# Substitutions in a minibinder against a MOSC domain-containing protein

The target was a MOSC domain-containing protein from Sphingomonadaceae.

Target sequence: MGTGRLIGIARRQRPRAPMEELRSVAVTAAAGVHGDFRGAVRPGKRPRRQVSLMEIESWRAALGELEVCGGLFGFEEPPWHARRANLLVEGLRFPRETGYVLAIGNTLRIAVTMECDPCSRMEEVAQGLKGALLPDWRGGVLGTVLDDGDIALGDEIRIER

Starting binder sequence: GEEEERENYRLMYLEYLEQHPGGPDYEDFKQALMDEMNVDPEDEEETKEHFEEYLAFRRALQQ

Predicted structure:
């Protein structure tokens, strides 16, 4: 059964602000994850990155590679939201493609639009982290809100085609 | 609104500059724009416009 669980929610109110973890949040087509400055629809633009999602398994795999290679030596393990992702998912492997829908909780539907490629800012989190996140879409996916919803930690997430 | 969005870009450019003092790579900058500002990396006109703004911002701060 292709069902996972929402185990993390985070937002950032503006550039340079810290990531804020939440237990629940509204997610809408108009604004993406409420309170996250990145989700608002820009006039005249098609939003392709209103919500970002990452598999905890991908985060663990990336950190595991750094631990084996000594990349985290002397540093505290970074939290998942250091990736700057909005939603952390456990127990569901996202197809490594686009054009499908992620359904979260009762009503939230997100169309997956692209891979969330890591950028060089991941090196500020941990040496080698960008490279460890590149394989197998470990950096996560990006999407556009199709149907609004309120979500909370523990909600089910599934793929709809 | 527009003024708040403009300030968000300025803050993003400042943060990016602080983390990349040796100079930007356009392809990496595009990834940062998508990650931070919801700019479609396939919109080359907009991404190049922001990259030029960032370069001007960088030059102004280094003088």
């Amino acid at each position: 059964m292709g069902t996972g669980r929402l185990i993390g929610i985070a937002r950032r109110q503006r550039p340079r602000a810290p990531m804020e973890e939440l237990r629940s949040v509204a997610v809408t087509a108009a604004a993406g994850v409420h309170g996250d400055f990145r989700g608002a629809v820009r006039p005249g633009k098609r939003p392709r990155r209103q919500v970002s999602l990452m598999e905890i398994e991908s985060w663990r795999a990336a950190l595991g590679e750094l631990e084996v290679c000594g990349g985290l030596f002397g540093f505290e393990e970074p939290p998942w939201h250091a990736r700057r992702a909005n939603l952390l998912v456990e127990g569901l492997r996202f197809p490594r493609e686009t054009g499908y829908v992620l359904a979260i909780g009762n009503t939230l539907r997100i169309a997956v639009t692209m891979e969330c490629d890591p950028c060089s800012r991941m090196e500020e989190v941990a040496q080698g982290l960008k490279g460890a996140l590149l394989p197998d879409w470990r950096g996560g996916v990006l999407g556009t809100v199709l149907d609004d919803g309120d979500i909370a930690l523990g909600d089910e997430i599934r793929i709809e085609r | 609104g527009e003024e708040e969005e403009r300030e968000n870009y300025r803050l993003m450019y400042l943060e990016y500059l602080e983390q990349h003092p040796g100079g930007p790579d356009y392809e990496d900058f595009k990834q940062a724009l998508m990650d931070e500002m919801n700019v479609d990396p396939e919109d080359e006109e907009e991404t190049k416009e922001h990259f030029e703004e960032y370069l001007a911002f960088r030059r102004a701060l280094q003088q």

All structures and binding outcomes described here were computed by a structure prediction model rather than measured.

## The helical face and adjoining loop

The first trial, Q19N/D28F/Q31Y, had a negative predicted effect. In the starting design, the initial reference, binder Gln19 hydrogen-bonded to target Arg121, while binder Asp28 engaged target Ser120 and Lys130, and binder Gln31 rested against target Asp117. The variant could not be placed reliably, so no single substitution could be blamed.

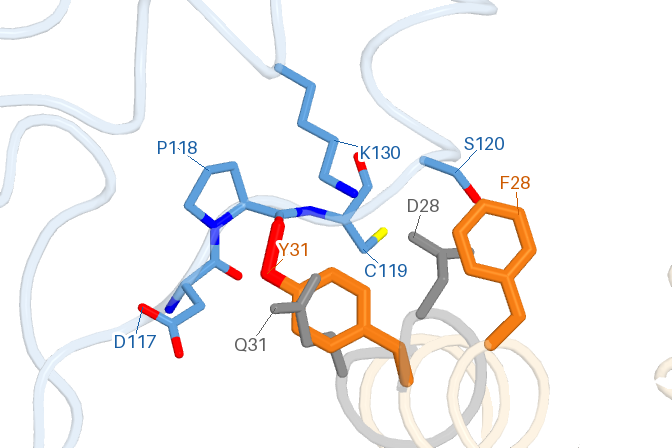
Q31Y and D28F near target Asp117, Ser120 and Lys130, with old side chains gray, new ones orange and target residues blue. Dashes in these pictures mark polar contacts in a single prediction; the text counts only contacts that most of the models share.

For M12F, in helix 1, the predicted effect was positive, and the variant became the reference. Like the methionine, the phenylalanine lay against target Pro15, and aromatic rings often stack well on proline. Binder Ala32 also gained contact with target Cys119, so the benefit may have been partly indirect.

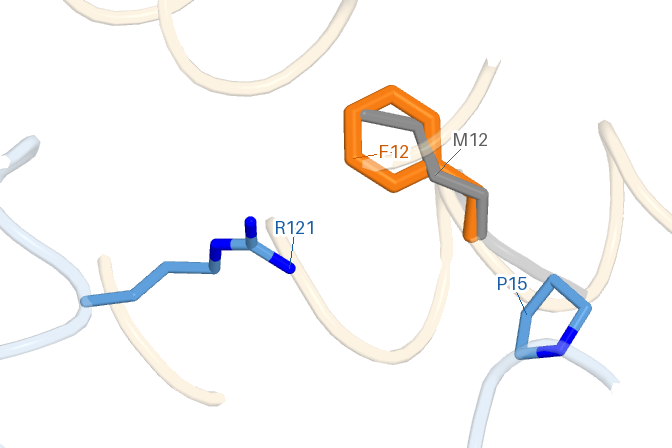
M12F with target Pro15 and Arg121.

E15Y/D40G was predicted to be neutral and was not retained. Binder position 15 lost its salt bridges to target Arg12, Arg84 and Arg121 but still touched target Arg16. In the loop, binder Gly40 gave up the aspartate's pairing with target Arg46 and Arg48. The binder shifted, and new contacts elsewhere may have compensated.

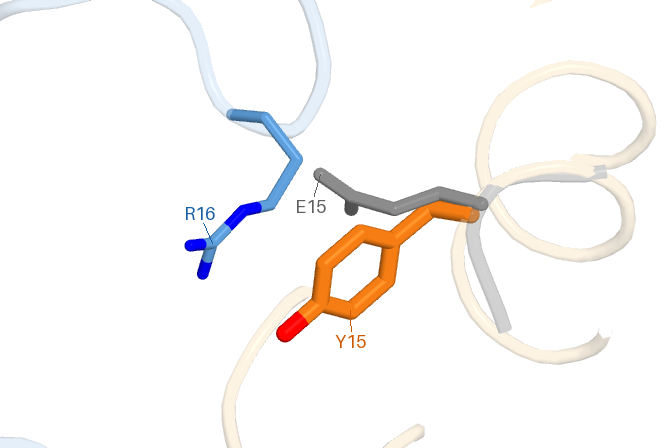
E15Y near target Arg16, with the old binder laid onto the new pose.

The loop substitution E42L produced a negative predicted effect. Binder Glu42 had formed salt bridges with target Arg46 and Arg48, whereas leucine only grazed the latter. In this background, it apparently offered too little contact to replace the charge attraction.

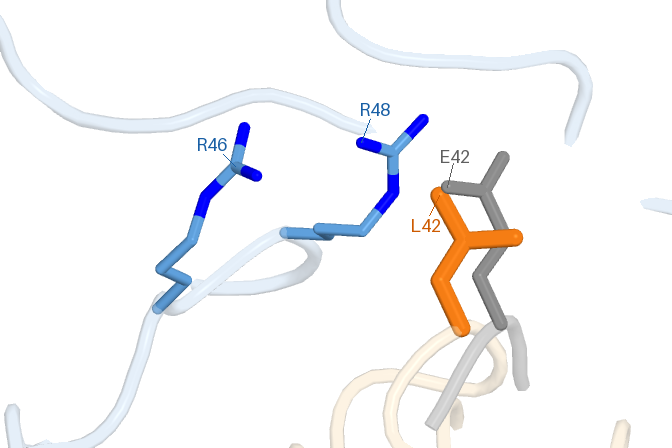
E42L beside target Arg46 and Arg48.

With L14K/D43N, the predicted effect was strongly negative. Binder Leu14 had leaned on target Arg16, and binder Asp43 had paired with target Lys45. Adding a positive charge and removing a negative one plausibly suited this basic surface poorly, but no dependable pose emerged to show how.

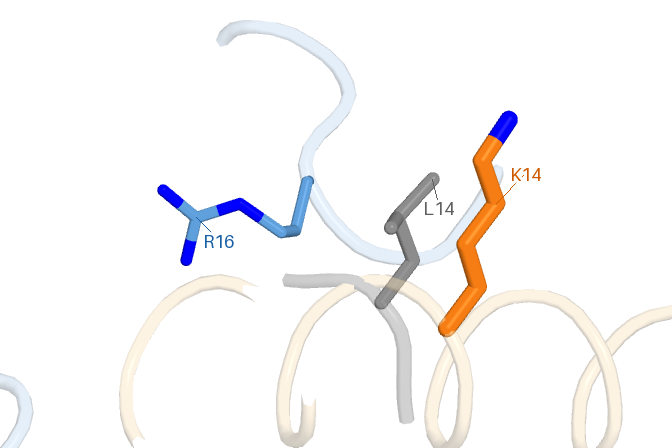
L14K near target Arg16.

Q19L/D35N had a large positive predicted effect and became the reference. Binder Leu19, in helix 1, kept the glutamine's contact with target Arg121 and Glu124. In helix 2, binder Asp35 had formed salt bridges with target Arg49 and Arg121. The asparagine instead hydrogen-bonded to target Arg83 and the backbone of target Asp117, while its own backbone bonded to target Arg38. An amide can donate hydrogen bonds as well as accept them, which may have suited this site, although neither substitution was tested alone.

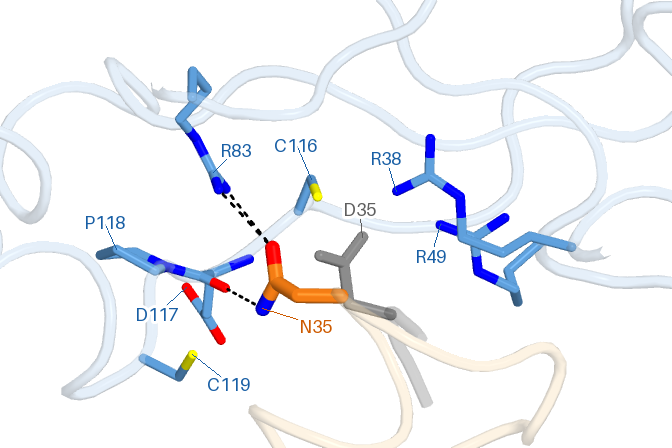
D35N among target Arg38, Arg49, Arg83 and Asp117.

## Contacts around the rim

The predicted effect of E18T/E46N was strongly negative. Binder Thr18 lost the glutamate's salt bridge to target Arg16. In helix 3, binder Glu46 had paired with target Arg42 and Lys45, whereas asparagine offered only a hydrogen bond to the lysine. Weaker charge attraction was a plausible cause, though binder Glu36 and Met37 also lost contacts.

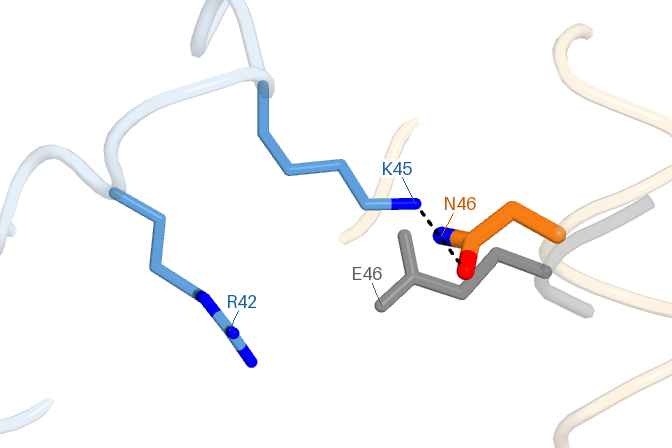
E46N beside target Arg42 and Lys45.

Reversing a loop charge with D43R gave a negative predicted effect. The binder's salt bridge to target Lys45 disappeared, and the arginine scarcely reached that residue, consistent with a preference for an acid here.

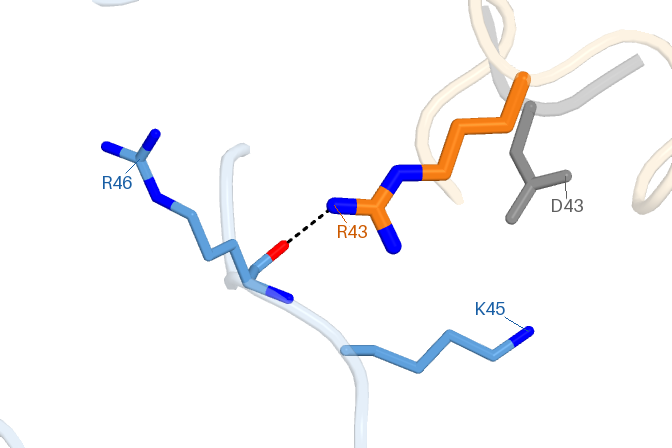
D43R near target Lys45 and Arg46.

Y9F, in helix 1, was neutral in the predictions and was set aside. Both rings only brushed target Arg42, suggesting that the tyrosine hydroxyl contributed little in this reference.

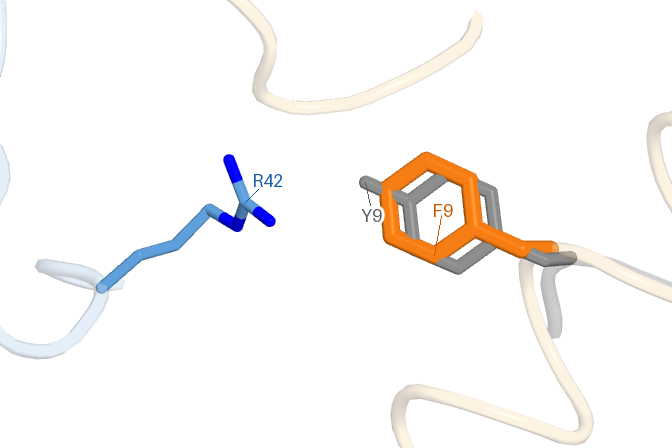
Y9F beside target Arg42.

Nor did E18P appreciably change predicted binding, so the reference stood. Binder Pro18 made no persistent target contact, making the glutamate's salt bridge to target Arg16 appear dispensable. By inference, the earlier E18T/E46N penalty may have owed more to binder position 46.

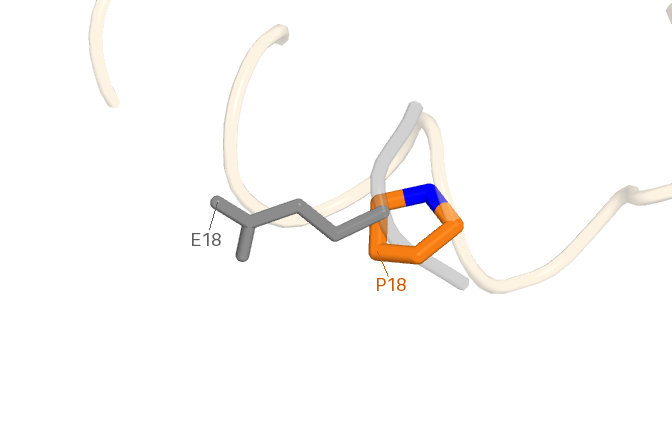
E18P, with the old binder laid onto the new pose and no target residue close enough to draw.

D40W brought a large negative predicted effect. The tryptophan replaced the binder's salt bridges to target Arg46 and Arg48 with packing along that loop and a hydrogen bond to its backbone. Meanwhile, binder Gln31 and Met34 lost contacts with target Cys116, Asp117 and Cys119. Since glycine had been tolerated here alongside E15Y, bulk disturbing helix 2 seemed a likelier cause than lost charge alone.

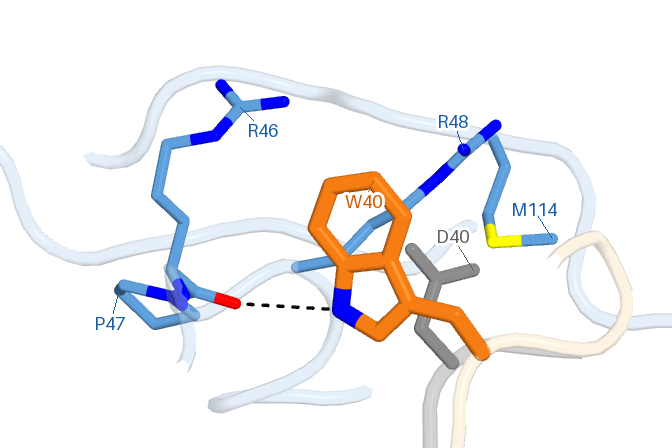
D40W against target Arg46, Pro47 and Arg48.

## The arginine cluster and the surface around target Cys119

For L11F/E36R/N38H, the predicted effect was strongly negative. Binder Leu11 had contacted target Pro15 and Arg16, binder Asn38 had touched target Arg38 and Arg42, and binder Glu36 had paired with target Arg12, Arg84 and Arg121. An arginine facing that cluster would probably be repelled, but the pose was too uncertain to separate the substitutions.

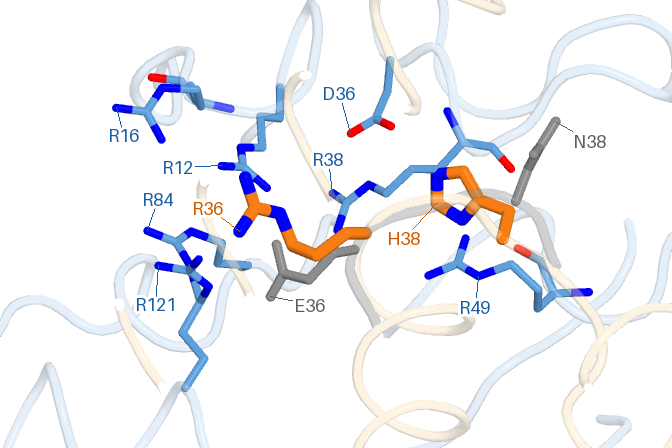
N38H and E36R near target Arg12, Arg38, Arg84 and Arg121, with the variant laid onto the earlier design's pose.

L11I/Y16Q/M37Q carried a large negative predicted effect. Binder Ile11 preserved the leucine's contacts, and binder position 16 was marginal before and after. Binder Met37 had nestled against target Pro15 and Phe37, whereas glutamine made only glancing contacts and lost a backbone hydrogen bond to target Arg49. A polar group on this hydrophobic patch was the likeliest, though unisolated, cause.

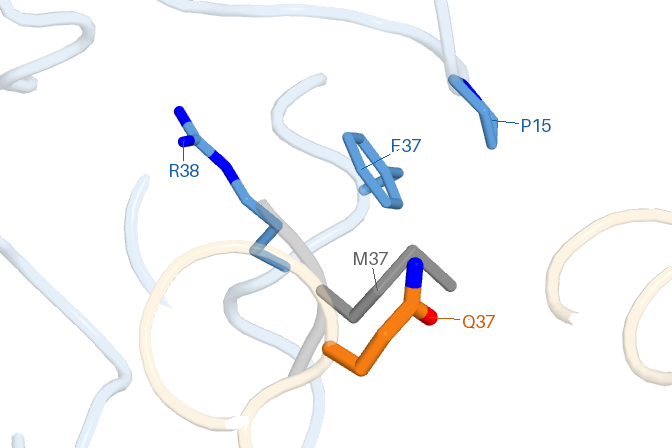
M37Q beside target Pro15 and Phe37.

The predicted effect of E15M/L19G was negligible, and neither substitution was kept. Binder Met15 stayed against target Arg16 and Arg121 without the glutamate's salt bridges, while binder Gly19 surrendered most of the leucine's contact. Unless the changes offset each other, neither original side chain was essential, hinting that D35N had driven the earlier gain.

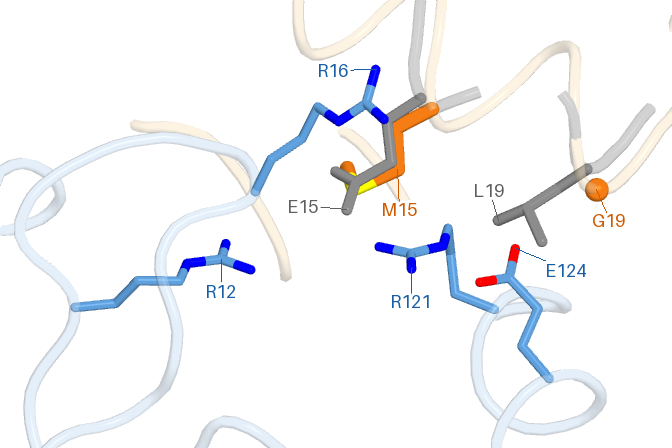
E15M and L19G near target Arg12, Arg16, Arg121 and Glu124.

In helix 2, D28V/N35Q was strongly negative in its predicted effect. Binder Val28 lost the aspartate's bonds to target Ser120 and Lys130. Binder Gln35 still reached the backbone of target Asp117 but no longer bonded to target Arg83 or Arg38. Binder Gln31 and Ala32 also lost touch with target Cys119, suggesting that the pair had unseated the helix.

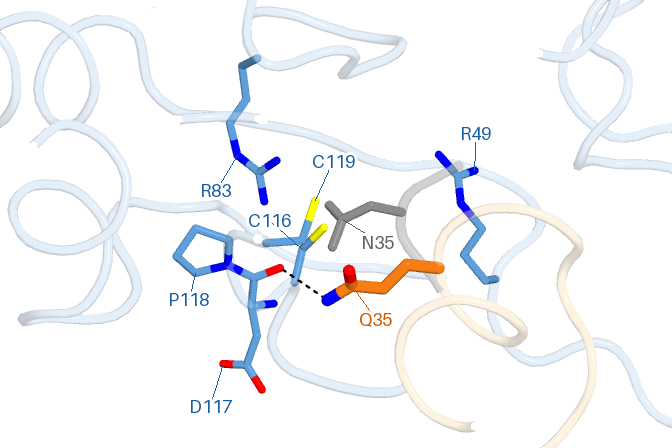
N35Q among target Arg49, Arg83, Asp117 and Cys119.

G22E/A32V/E42L yielded a positive predicted effect and became the reference. Binder loop position 22 remained without stable target contact, though glutamate added charge complementary to the basic site. Binder Val32 presented a larger nonpolar side chain to target Cys119, which binder Asn35 now touched too. Binder Gln31 gained a hydrogen bond to target Lys130 as binder Asp28 lost its salt bridge there. Binder Leu42 traded a salt bridge with target Arg48 for packing. Because E42L alone had been unfavorable, its companions or the changed background probably accounted for the gain.

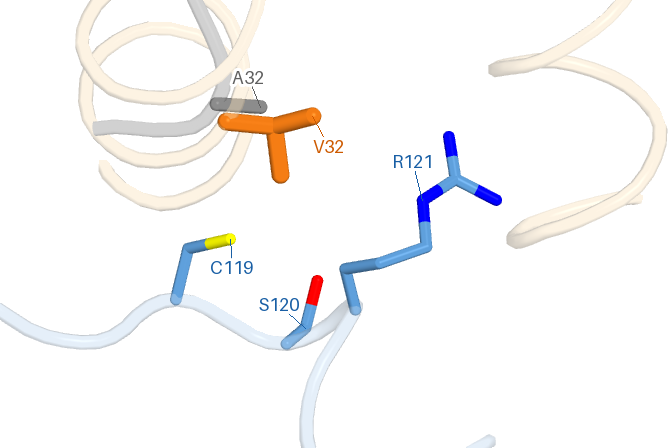
A32V near target Cys119, Ser120 and Arg121.

## The resulting interface

The best design carried M12F/Q19L/G22E/A32V/D35N/E42L. It was predicted to bind far better than the starting design, with a confidently modelled interface.

Its sequence was: GEEEERENYRLFYLEYLELHPEGPDYEDFKQVLMNEMNVDPLDEEETKEHFEEYLAFRRALQQ

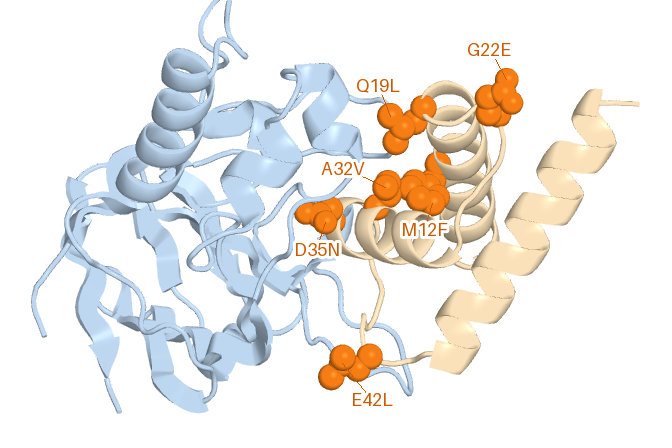
The whole final complex, with the target pale blue, the binder pale orange and side chains differing from the start as orange spheres.

The predictions favored a binder that combined acidic residues with close packing by helix 2. Binder Glu36 faced target Arg84 and Arg121, while binder Asp43 and Glu46 met the basic loop bearing target Arg42 and Lys45. At binder position 35, a short neutral amide bridging target Arg83 and the Asp117 backbone appeared preferable, and polar Asp28 held target Ser120. Nonpolar side chains suited binder position 32 against target Cys119, position 34 against target Cys116 and Leu142, and position 37 against target Pro15 and Phe37. Phenylalanine was favored at binder position 12, although its direct contact did not persist.

Binder positions 9, 15, 18 and 19 tolerated some changes, and the preference at 42 seemed to depend on context. The predictions argued most directly against a positive charge at binder position 43 and tryptophan at 40. On the weaker evidence of combined substitutions, they also disfavored basic residues at 14 and 36, hydrophobic residues at 28, a longer amide at 35, a polar residue at 37 and loss of the acid at 46.